# Mutational analysis of an antibody Fv against a fibronectin type-III domain-containing protein

The target is a fibronectin type-III domain-containing protein from *Streptomyces*.

Target sequence (residues cited without a prefix): MTVSWDPKDPGDTVTTGYREGGCSGPSTADGPCFVRASGPLLTGNSFTFRSAPGRTVYFRVYAENAAHQKTGSAILTITT

Starting Fv (heavy chain H: and light chain L:, each numbered sequentially): VH: QITLKESGPTLVKPTQTLTLTCTFSGFPLDYDDDEVSWIRQPPGKALEWLASIWNEDDPDYNPSLKSRLTVTKDTSKNQVVLTMTNMDPVDTATYYCARRGFDGDVYWGQGTLVTVSS VL: DIQMTQSPSSLSTSVGDRVTITCRASQDIDYFLAWYQQKPGKAPKLLIYDAKNLASGVASRFSGSGSGTDFTFTISSLQPEDVATYFCQQLFDLPATFGQGTKLEIK

The two are predicted to dock like this:
């Protein structure tokens, strides 16, 4: 399973990388989101992972700055 | 439905090594989109995160306990195993395993009390 | 590590009273904070996520507010079933540290 997102704007000097995560539903109002705080930042525009078939994944990517502050994307609904 | 259960000894002597097992039902552990954590709670005190494991090669440990902790996945048994060395009476606590994943769902085990005494 | 300082450590009050519990983070954690309820012998139950949002199936008398370093949890009108320990957890960075808890009792 590979998900991808738009690259950061060329003028963006604050985003140092991305973190992967998932949510309880298609909106942040449906329940909590999980963001992975460990491991190296994702520096590209895609993420590949193994998942059980037939799962519904509410994927979210977070742009992270040097202070570890995170801004989450829109939620992408995926059936694996 | 995903369920988690902690198992292992309930009484451990000081200096011994504790091994706890978190067993999963309804969910195979050989995928990358789930994280399993170990968390403990001494009686009447705050919860303390011990370790997390995302994939087999990527465990994270609480820095204050890192030299004493090992977490592994045993995918053939659908288990995550915590090992904690050199147990002391201050390590008496209820030990929980918990799971979160890209589906946003969080599951906790019911916990197991481990008493460390002579 | 990010320290979470919770107050008060215990609270005894009456049914129908407003309850306020606070957590302070040792650094800016934005909105990455959760509030939990824990009854004896049970695992924690999520009440509030992202500092302010009510978890599904949780009664509307529970609420959360704050961002950055200062966070508040409120029960607008205490009910008998709310006797429990309450605590916060920061989810900004590892280790995902917890407040020490507030034991809530009814007089």
């Amino acid at each position: 399973m590979t998900v991808s997102w738009d690259p950061k704007d060329p003028g963006d000097t604050v985003t140092t990388g991305y973190r992967e995560g998932g949510c309880s539903g298609p909106s942040t109002a449906d329940g909590p989101c999980f963001v992975r705080a460990s491991g190296p930042l994702l520096t590209g525009n895609s993420f590949t992972f193994r998942s059980a078939p037939g799962r519904t994944v509410y994927f979210r990517v977070y742009a992270e700055n040097a202070a570890h502050q995170k801004t989450g994307s829109a939620i992408l609904t995926i059936t694996t | 439905q995903i369920t988690l259960k902690e198992s292992g000894p309930t009484l451990v002597k000081p200096t011994q090594t504790l091994t706890l097992t978190c067993t999963f039902s309804g969910f195979p552990l050989d995928y990358d989109d789930d994280e399993v954590s170990w968390i403990r709670q001494p009686p009447g005190k705050a919860l303390e995160w011990l370790a997390s494991i995302w994939n087999e090669d990527d465990p994270d440990y609480n820095p204050s306990l890192k030299s004493r902790l090992t977490v592994t996945k045993d995918t053939s048994k659908n288990q995550v195993v915590l090992t904690m060395t050199n147990m002391d009476p201050v390590d008496t606590a209820t030990y929980y395993c918990a799971r979160r994943g890209f589906d946003g769902d969080v599951y906790w085990g019911q916990g197991t009390l481990v008493t460390v005494s002579s | 590590d990010i320290q979470m300082t919770q107050s008060p450590s215990s609270l005894s009050t009456s049914v129908g009273d407003r309850v306020t519990i606070t957590c302070r983070a040792s650094q800016d954690i934005d909105y990455f904070l959760a509030w939990y309820q824990q009854k004896p012998g049970k695992a924690p139950k999520l009440l509030i996520y992202d500092a302010k949002n009510l978890a599904s199936g949780v009664a509307s008398r529970f609420s959360g507010s704050g961002s950055g370093t200062d966070f508040t949890f409120t029960i607008s009108s205490l009910q008998p079933e709310d006797v429990a320990t309450y605590f916060c957890q920061q989810l900004f960075d590892l280790p995902a540290t917890f407040g020490q808890g507030t034991k809530l009792e009814i007089k």

None of these binders has been made or assayed; all structures and binding effects are predictions.

## 1. H:F27D

H:F27, in CDR-H1, rests against target R55. The H:F27D variant shows reduced predicted binding, so the starting Fv remains the baseline. The aspartate forms a salt bridge with R55, but CDR-H3 loses contacts with E20, C23 and F47, suggesting that the ion pair does not repay the lost packing.

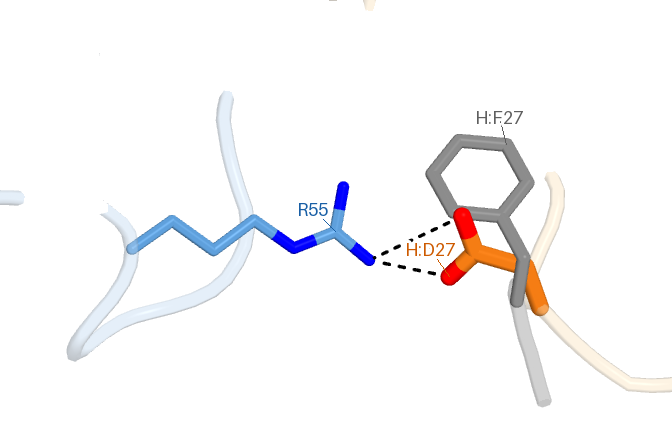
H:F27D beside R55, with the old side chain in gray, the new one in orange and target residues in blue. These views use one predicted model apiece and draw its polar contacts as dashes; the description keeps to bonds found in a majority of the models.

## 2. H:D60N and H:G104P

H:D60 (CDR-H2) hydrogen-bonds to S38, and the backbone of H:G104 (CDR-H3) to C23 and S24. Modeled together, H:D60N and H:G104P appear to impair binding. The asparagine bonds to the S38 backbone, while the proline trades the glycine's hydrogen bonds for contact with F34. Proline's rigidity and missing amide hydrogen are plausible causes, although neither mutation is isolated.

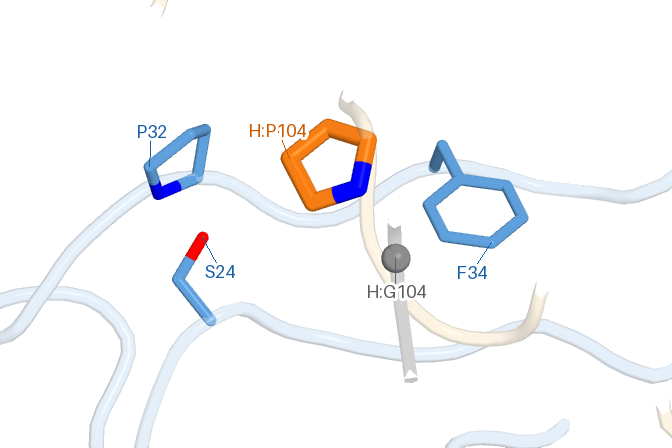
H:G104P near S24, P32 and F34, with the old binder overlaid on the new pose.

## 3. L:Y49Q

Framework residue L:Y49 lies against G31 and P32 and hydrogen-bonds to the T28 and G31 backbone. Given L:Y49Q, the model expects essentially unaltered binding, and the baseline stands. Glutamine keeps the P32 contact and bonds to the C33 backbone, so one polar anchor may substitute for another.

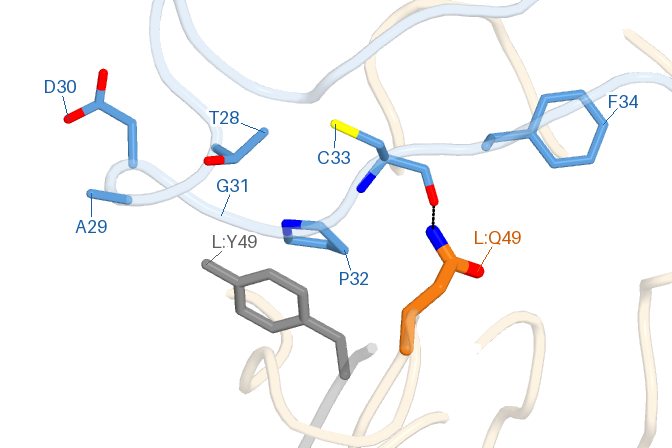
L:Y49Q beside the target segment from T28 to F34.

## 4. H:E35D

H:E35, in CDR-H1, has no persistent contact with the target. The H:E35D variant shows improved predicted binding and becomes the baseline. The aspartate sits against F34 and forms a salt bridge with R36, while H:W54 shifts from F34 to F47. Because the charge is unchanged, the gain probably reflects better placement of the carboxylate on a shorter side chain.

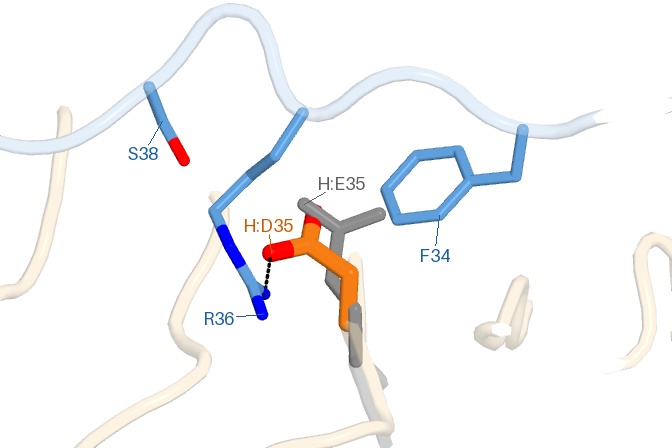
H:E35D with F34, R36 and S38.

## 5. L:Y49V

This candidate replaces the tyrosine that contacts T28, G31 and P32. As modeled, L:Y49V appears to weaken binding. Valine still touches P32, but its side chain cannot form hydrogen bonds, and a backbone bond between H:D103 and S24 also disappears. Together with the tolerated glutamine, this suggests that the position needs a polar group that reaches the target backbone.

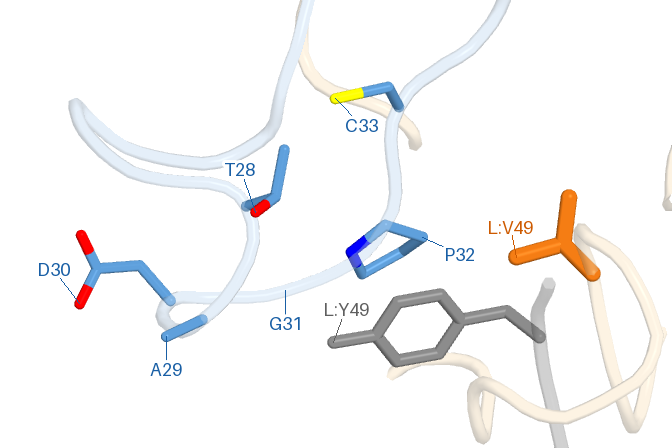
L:Y49V beside the target segment from T28 to C33.

## 6. H:E56L and L:D30N

H:E56 (CDR-H2) forms a salt bridge with R50, whereas L:D30 (CDR-L1) only grazes K70. Given H:E56L and L:D30N, the model expects diminished binding. The leucine finds no stable partner, and the asparagine stays at the fringe of Q69 and K70. The lost salt bridge is the likelier cause, though the two effects are not separated.

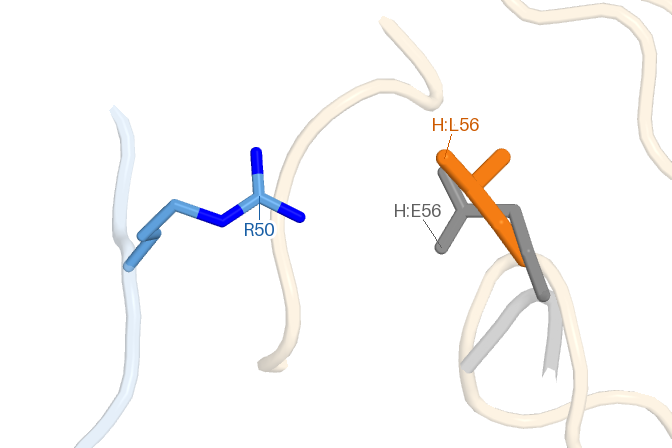
H:E56L with R50.

## 7. H:F102Y and H:D103L

In CDR-H3, H:F102 nestles among E20, G21, G22, F34, R36, F47, F49, V57 and F59, and the H:D103 backbone bonds to S24. The H:F102Y, H:D103L variant shows reduced computed binding. The leucine reaches Y58, but the tyrosine lies only against R55 and V57. Its hydroxyl may suit the largely nonpolar pocket poorly, although the neighboring mutation could also displace it.

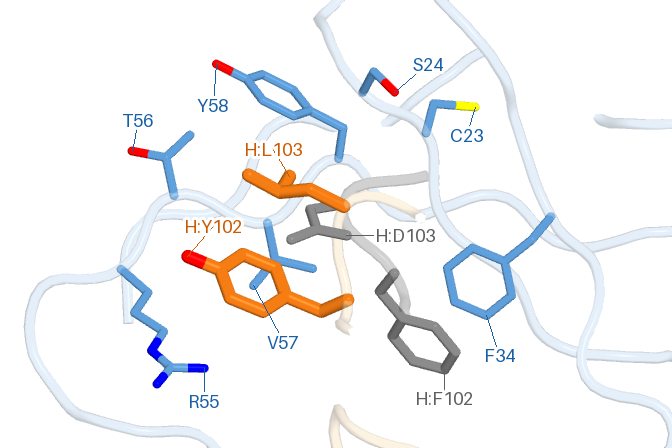
H:F102Y and H:D103L with C23, S24, F34 and R55 to Y58.

## 8. H:D32G and H:G104D

H:D32 (CDR-H1) holds R50 through a salt bridge and hydrogen bonds and also contacts R36 and F49. H:G104 skims G22 to S24 and P32 to F34. Modeled jointly, H:D32G and H:G104D appear to impair binding severely. No reliable pose emerges, so any explanation is tentative: the pair removes an anchoring side chain and adds a charge where space seems limited.

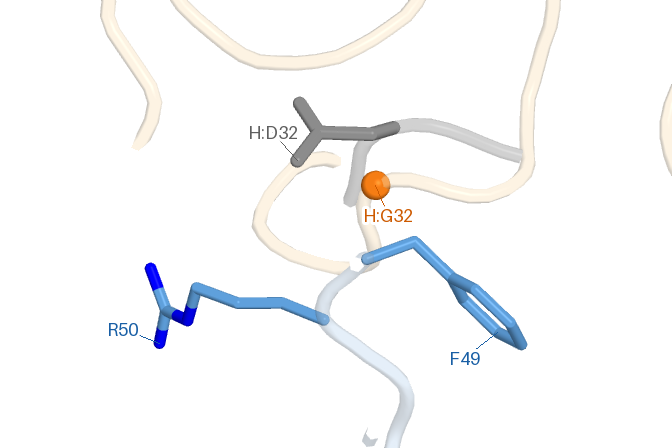
H:D32G with F49 and R50.

## 9. L:Y31W

L:Y31, in CDR-L1, makes only glancing contact with Y62. With L:Y31W, the model expects weaker binding. The larger ring has no lasting contact with the target, and the contacts do not explain the decline.

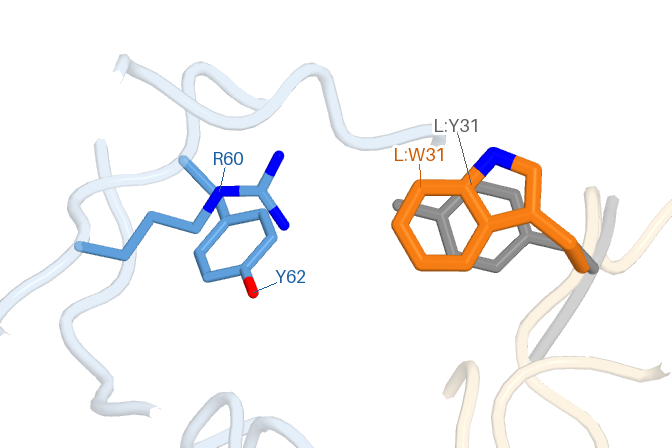
L:Y31W with R60 and Y62.

## 10. L:D93E

L:D93, in CDR-L3, rests against H68 and hydrogen-bonds to it. The L:D93E variant shows lower predicted binding. Glutamate loses the hydrogen bond and merely brushes H68. The extra methylene probably moves the carboxylate out of position, so charge alone seems insufficient.

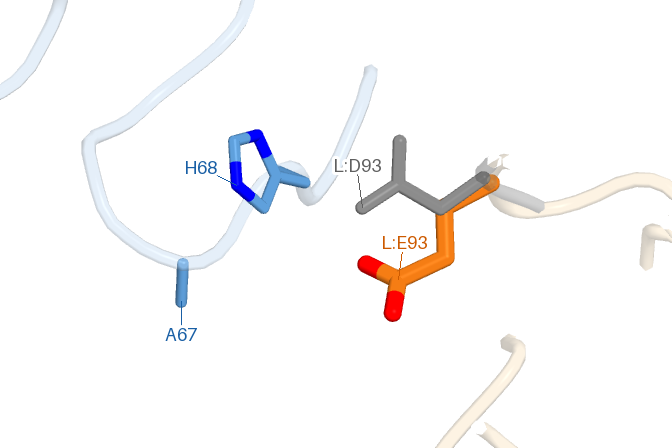
L:D93E with A67 and H68.

## 11. H:G101F and H:F102Y

H:G101 (CDR-H3) lightly touches G22 and F34, next to the pocket-filling H:F102. The combination modeled here, H:G101F with H:F102Y, appears to impair binding. The new phenylalanine scarcely engages F34, and the tyrosine retains only G21, G22, F34 and V57. Added bulk at either position may prevent the loop from seating fully.

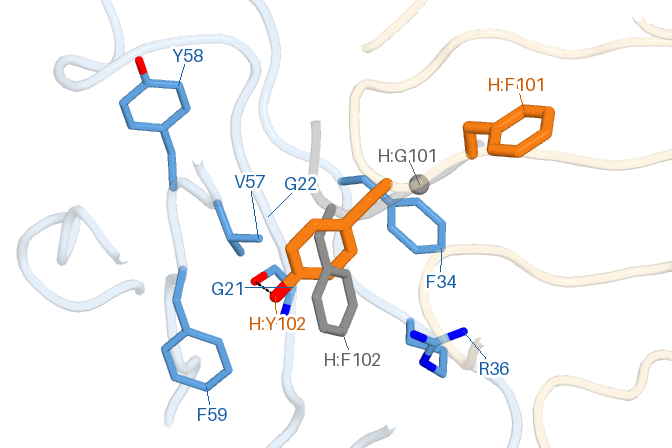
H:G101F and H:F102Y with G21, G22, F34, R36 and V57 to F59.

## 12. H:R100V and H:G101S

H:R100 (CDR-H3) leans on F34, and H:G101 lies near G22 and F34. Given H:R100V and H:G101S, the model expects diminished binding. Valine preserves the F34 contact, serine grazes F34 and R55, and H:D103 gains a salt bridge with R55. These contacts offer no clear reason for the loss.

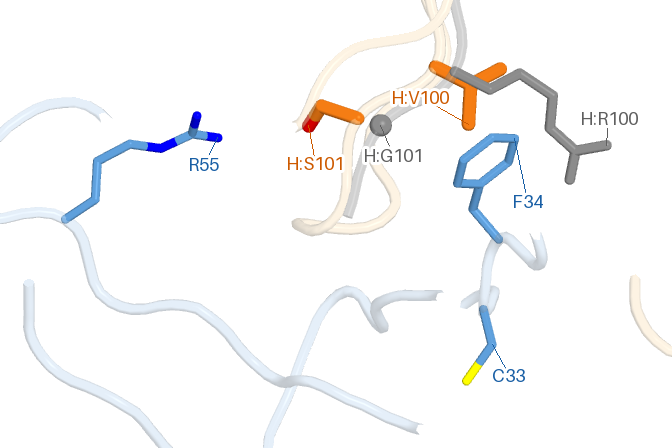
H:R100V and H:G101S with C33, F34 and R55.

## 13. H:D60A and L:D30Q

In the current baseline, H:D60 touches S38 and bonds to the G39 backbone, while L:D30 hardly reaches K70. The H:D60A, L:D30Q variant shows improved predicted binding, and both mutations join the baseline.

The alanine makes little contact, but the glutamine lies along Q69 and K70 and bonds to the K70 backbone. New hydrogen bonds also link L:D28 to Q69 and H:R100 to C33. Glutamine's reach, which aspartate and asparagine lack, may explain the gain, but the alanine could contribute too.

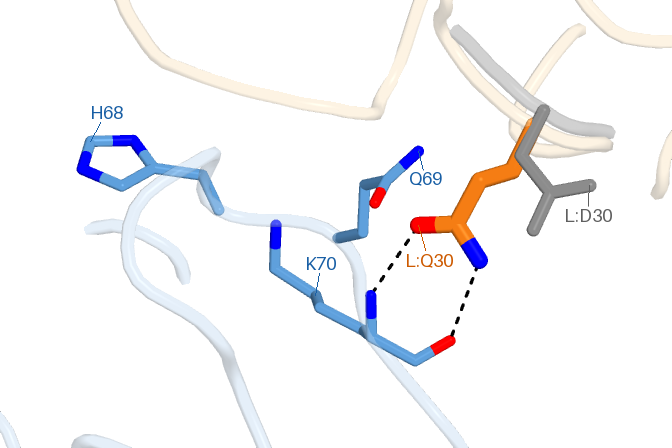
L:D30Q with H68, Q69 and K70.

## 14. H:D33L

H:D33 (CDR-H1) contacts F49, hydrogen-bonds to S51 and forms a salt bridge with R55. When modeled, H:D33L appears to enhance binding, and it is carried forward. Leucine stays against F49 and S51, while H:D30 takes over the hydrogen bond and the salt bridge. The loop thus seems to gain a nonpolar partner for F49 while keeping its polar links to S51 and R55.

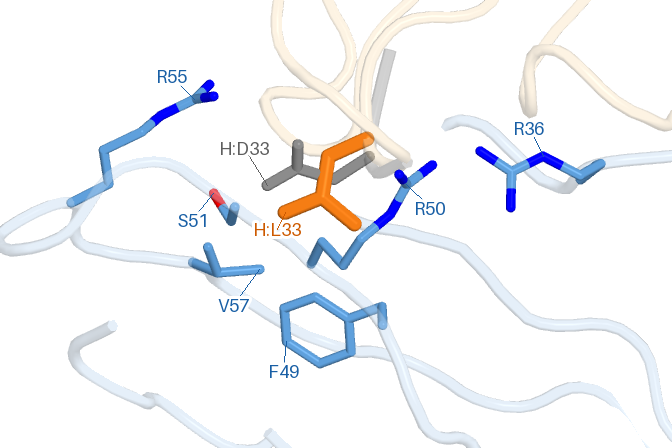
H:D33L with R36, F49, R50, S51, R55 and V57.

## 15. H:F102P

H:F102 still fills the pocket lined by F34, F47, V57 and F59, and its backbone pairs with that of C23. Given H:F102P, the model expects greatly diminished binding. Proline touches only V57, and the C23 bond is lost. An emptied pocket and a constrained backbone probably compound each other.

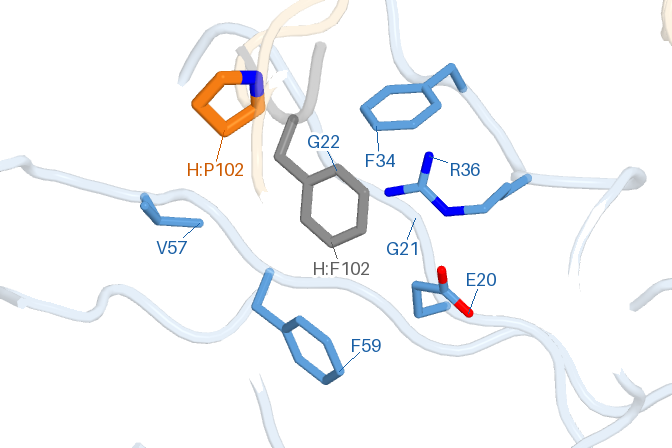
H:F102P with E20 to G22, F34, R36, V57 and F59.

## 16. H:F102L

This candidate exchanges the same pocket-bound ring for an aliphatic side chain. The H:F102L variant shows reduced predicted binding. Leucine contacts only G21 and G22, and the salt bridge between H:D35 and R36 disappears. Hydrophobicity alone seems inadequate, probably because the aromatic lining favors a larger, flat ring.

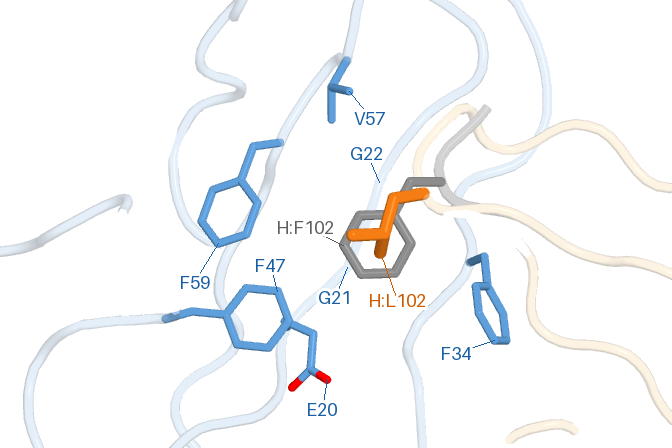
H:F102L with E20 to G22, F34, F47, V57 and F59.

## 17. H:G101D and H:G104I

Both glycines pass close to G22 and F34, with H:G104 also near C23, S24, P32 and C33. Modeled together, H:G101D and H:G104I appear to weaken binding sharply. The aspartate just reaches R55, the isoleucine meets S24, and H:D103 loses a hydrogen bond to S24. Side chains at either site may distort a loop that relies on glycine's small size and flexibility.

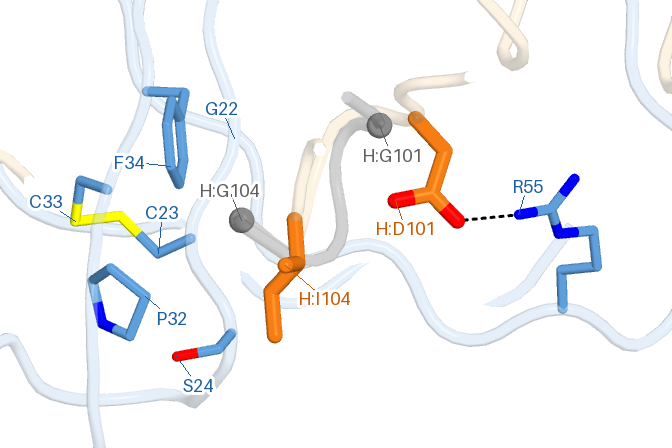
H:G101D and H:G104I with G22 to S24, P32 to F34 and R55.

## 18. H:D32Q and H:F102N

H:D32 pairs with R50 and touches F49, while H:F102 occupies the aromatic pocket. Given H:D32Q and H:F102N, the model expects reduced binding. Glutamine keeps a bond to the R50 backbone, but R50 loses its salt bridges with both this position and H:E56. Asparagine hydrogen-bonds to E20, G21 and R36 without engaging the aromatic lining. These new bonds apparently fail to offset the combined losses.

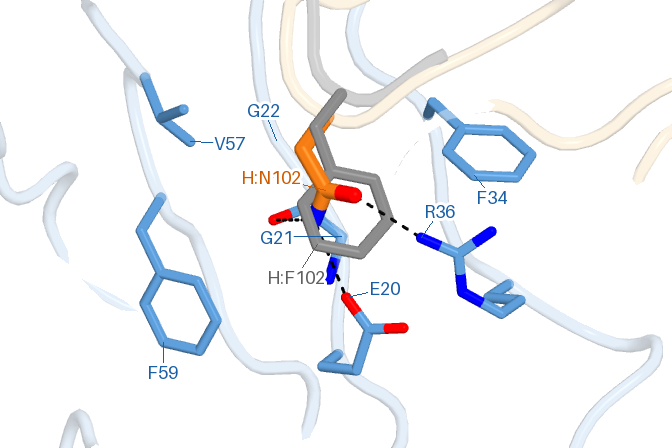
H:F102N with E20 to G22, F34, R36, V57 and F59.

## Final design and interface preferences

The best design is candidate 14, which carries H:D33L, H:E35D, H:D60A and L:D30Q. Its predicted binding is far better than that of the starting Fv, and its interface is modeled with confidence.

Final Fv: VH: QITLKESGPTLVKPTQTLTLTCTFSGFPLDYDLDDVSWIRQPPGKALEWLASIWNEDDPAYNPSLKSRLTVTKDTSKNQVVLTMTNMDPVDTATYYCARRGFDGDVYWGQGTLVTVSS VL: DIQMTQSPSSLSTSVGDRVTITCRASQDIQYFLAWYQQKPGKAPKLLIYDAKNLASGVASRFSGSGSGTDFTFTISSLQPEDVATYFCQQLFDLPATFGQGTKLEIK

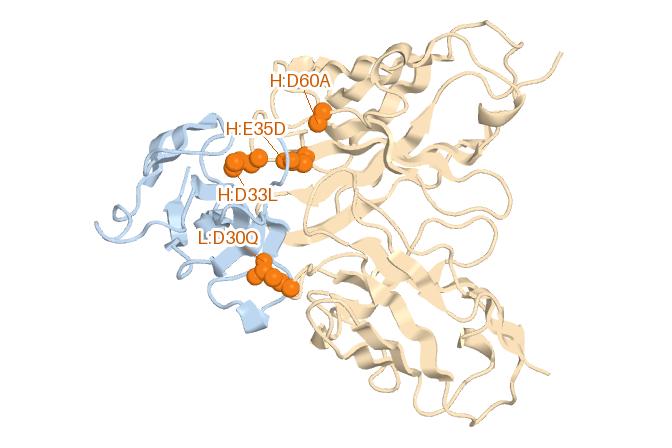
The final complex, with the target in pale blue, the binder in pale orange and side chains that differ from the start as orange spheres.

The predictions favor phenylalanine at H:102, seated among F34, F47, V57 and F59, with glycine retained at H:101 and H:104. Around this core, they favor acidic side chains facing the target's arginines: H:D35 at R36, H:D32 and H:E56 at R50, and H:D30 at R55. Nonpolar leucine suits H:33, beside F49.

On the light chain, the model prefers a short aspartate at L:93 for H68, and tyrosine or glutamine at L:49 over valine. Glutamine at L:30 reaches Q69 and K70, although its benefit is seen only alongside H:D60A.

The predictions argue against proline or leucine at H:102, longer acids at H:35 or L:93, aspartate at H:27 and tryptophan at L:31. On the weaker evidence of paired mutations, they also disfavor polar groups at H:102, side chains in place of the CDR-H3 glycines, and removal of the acids that pair with R50.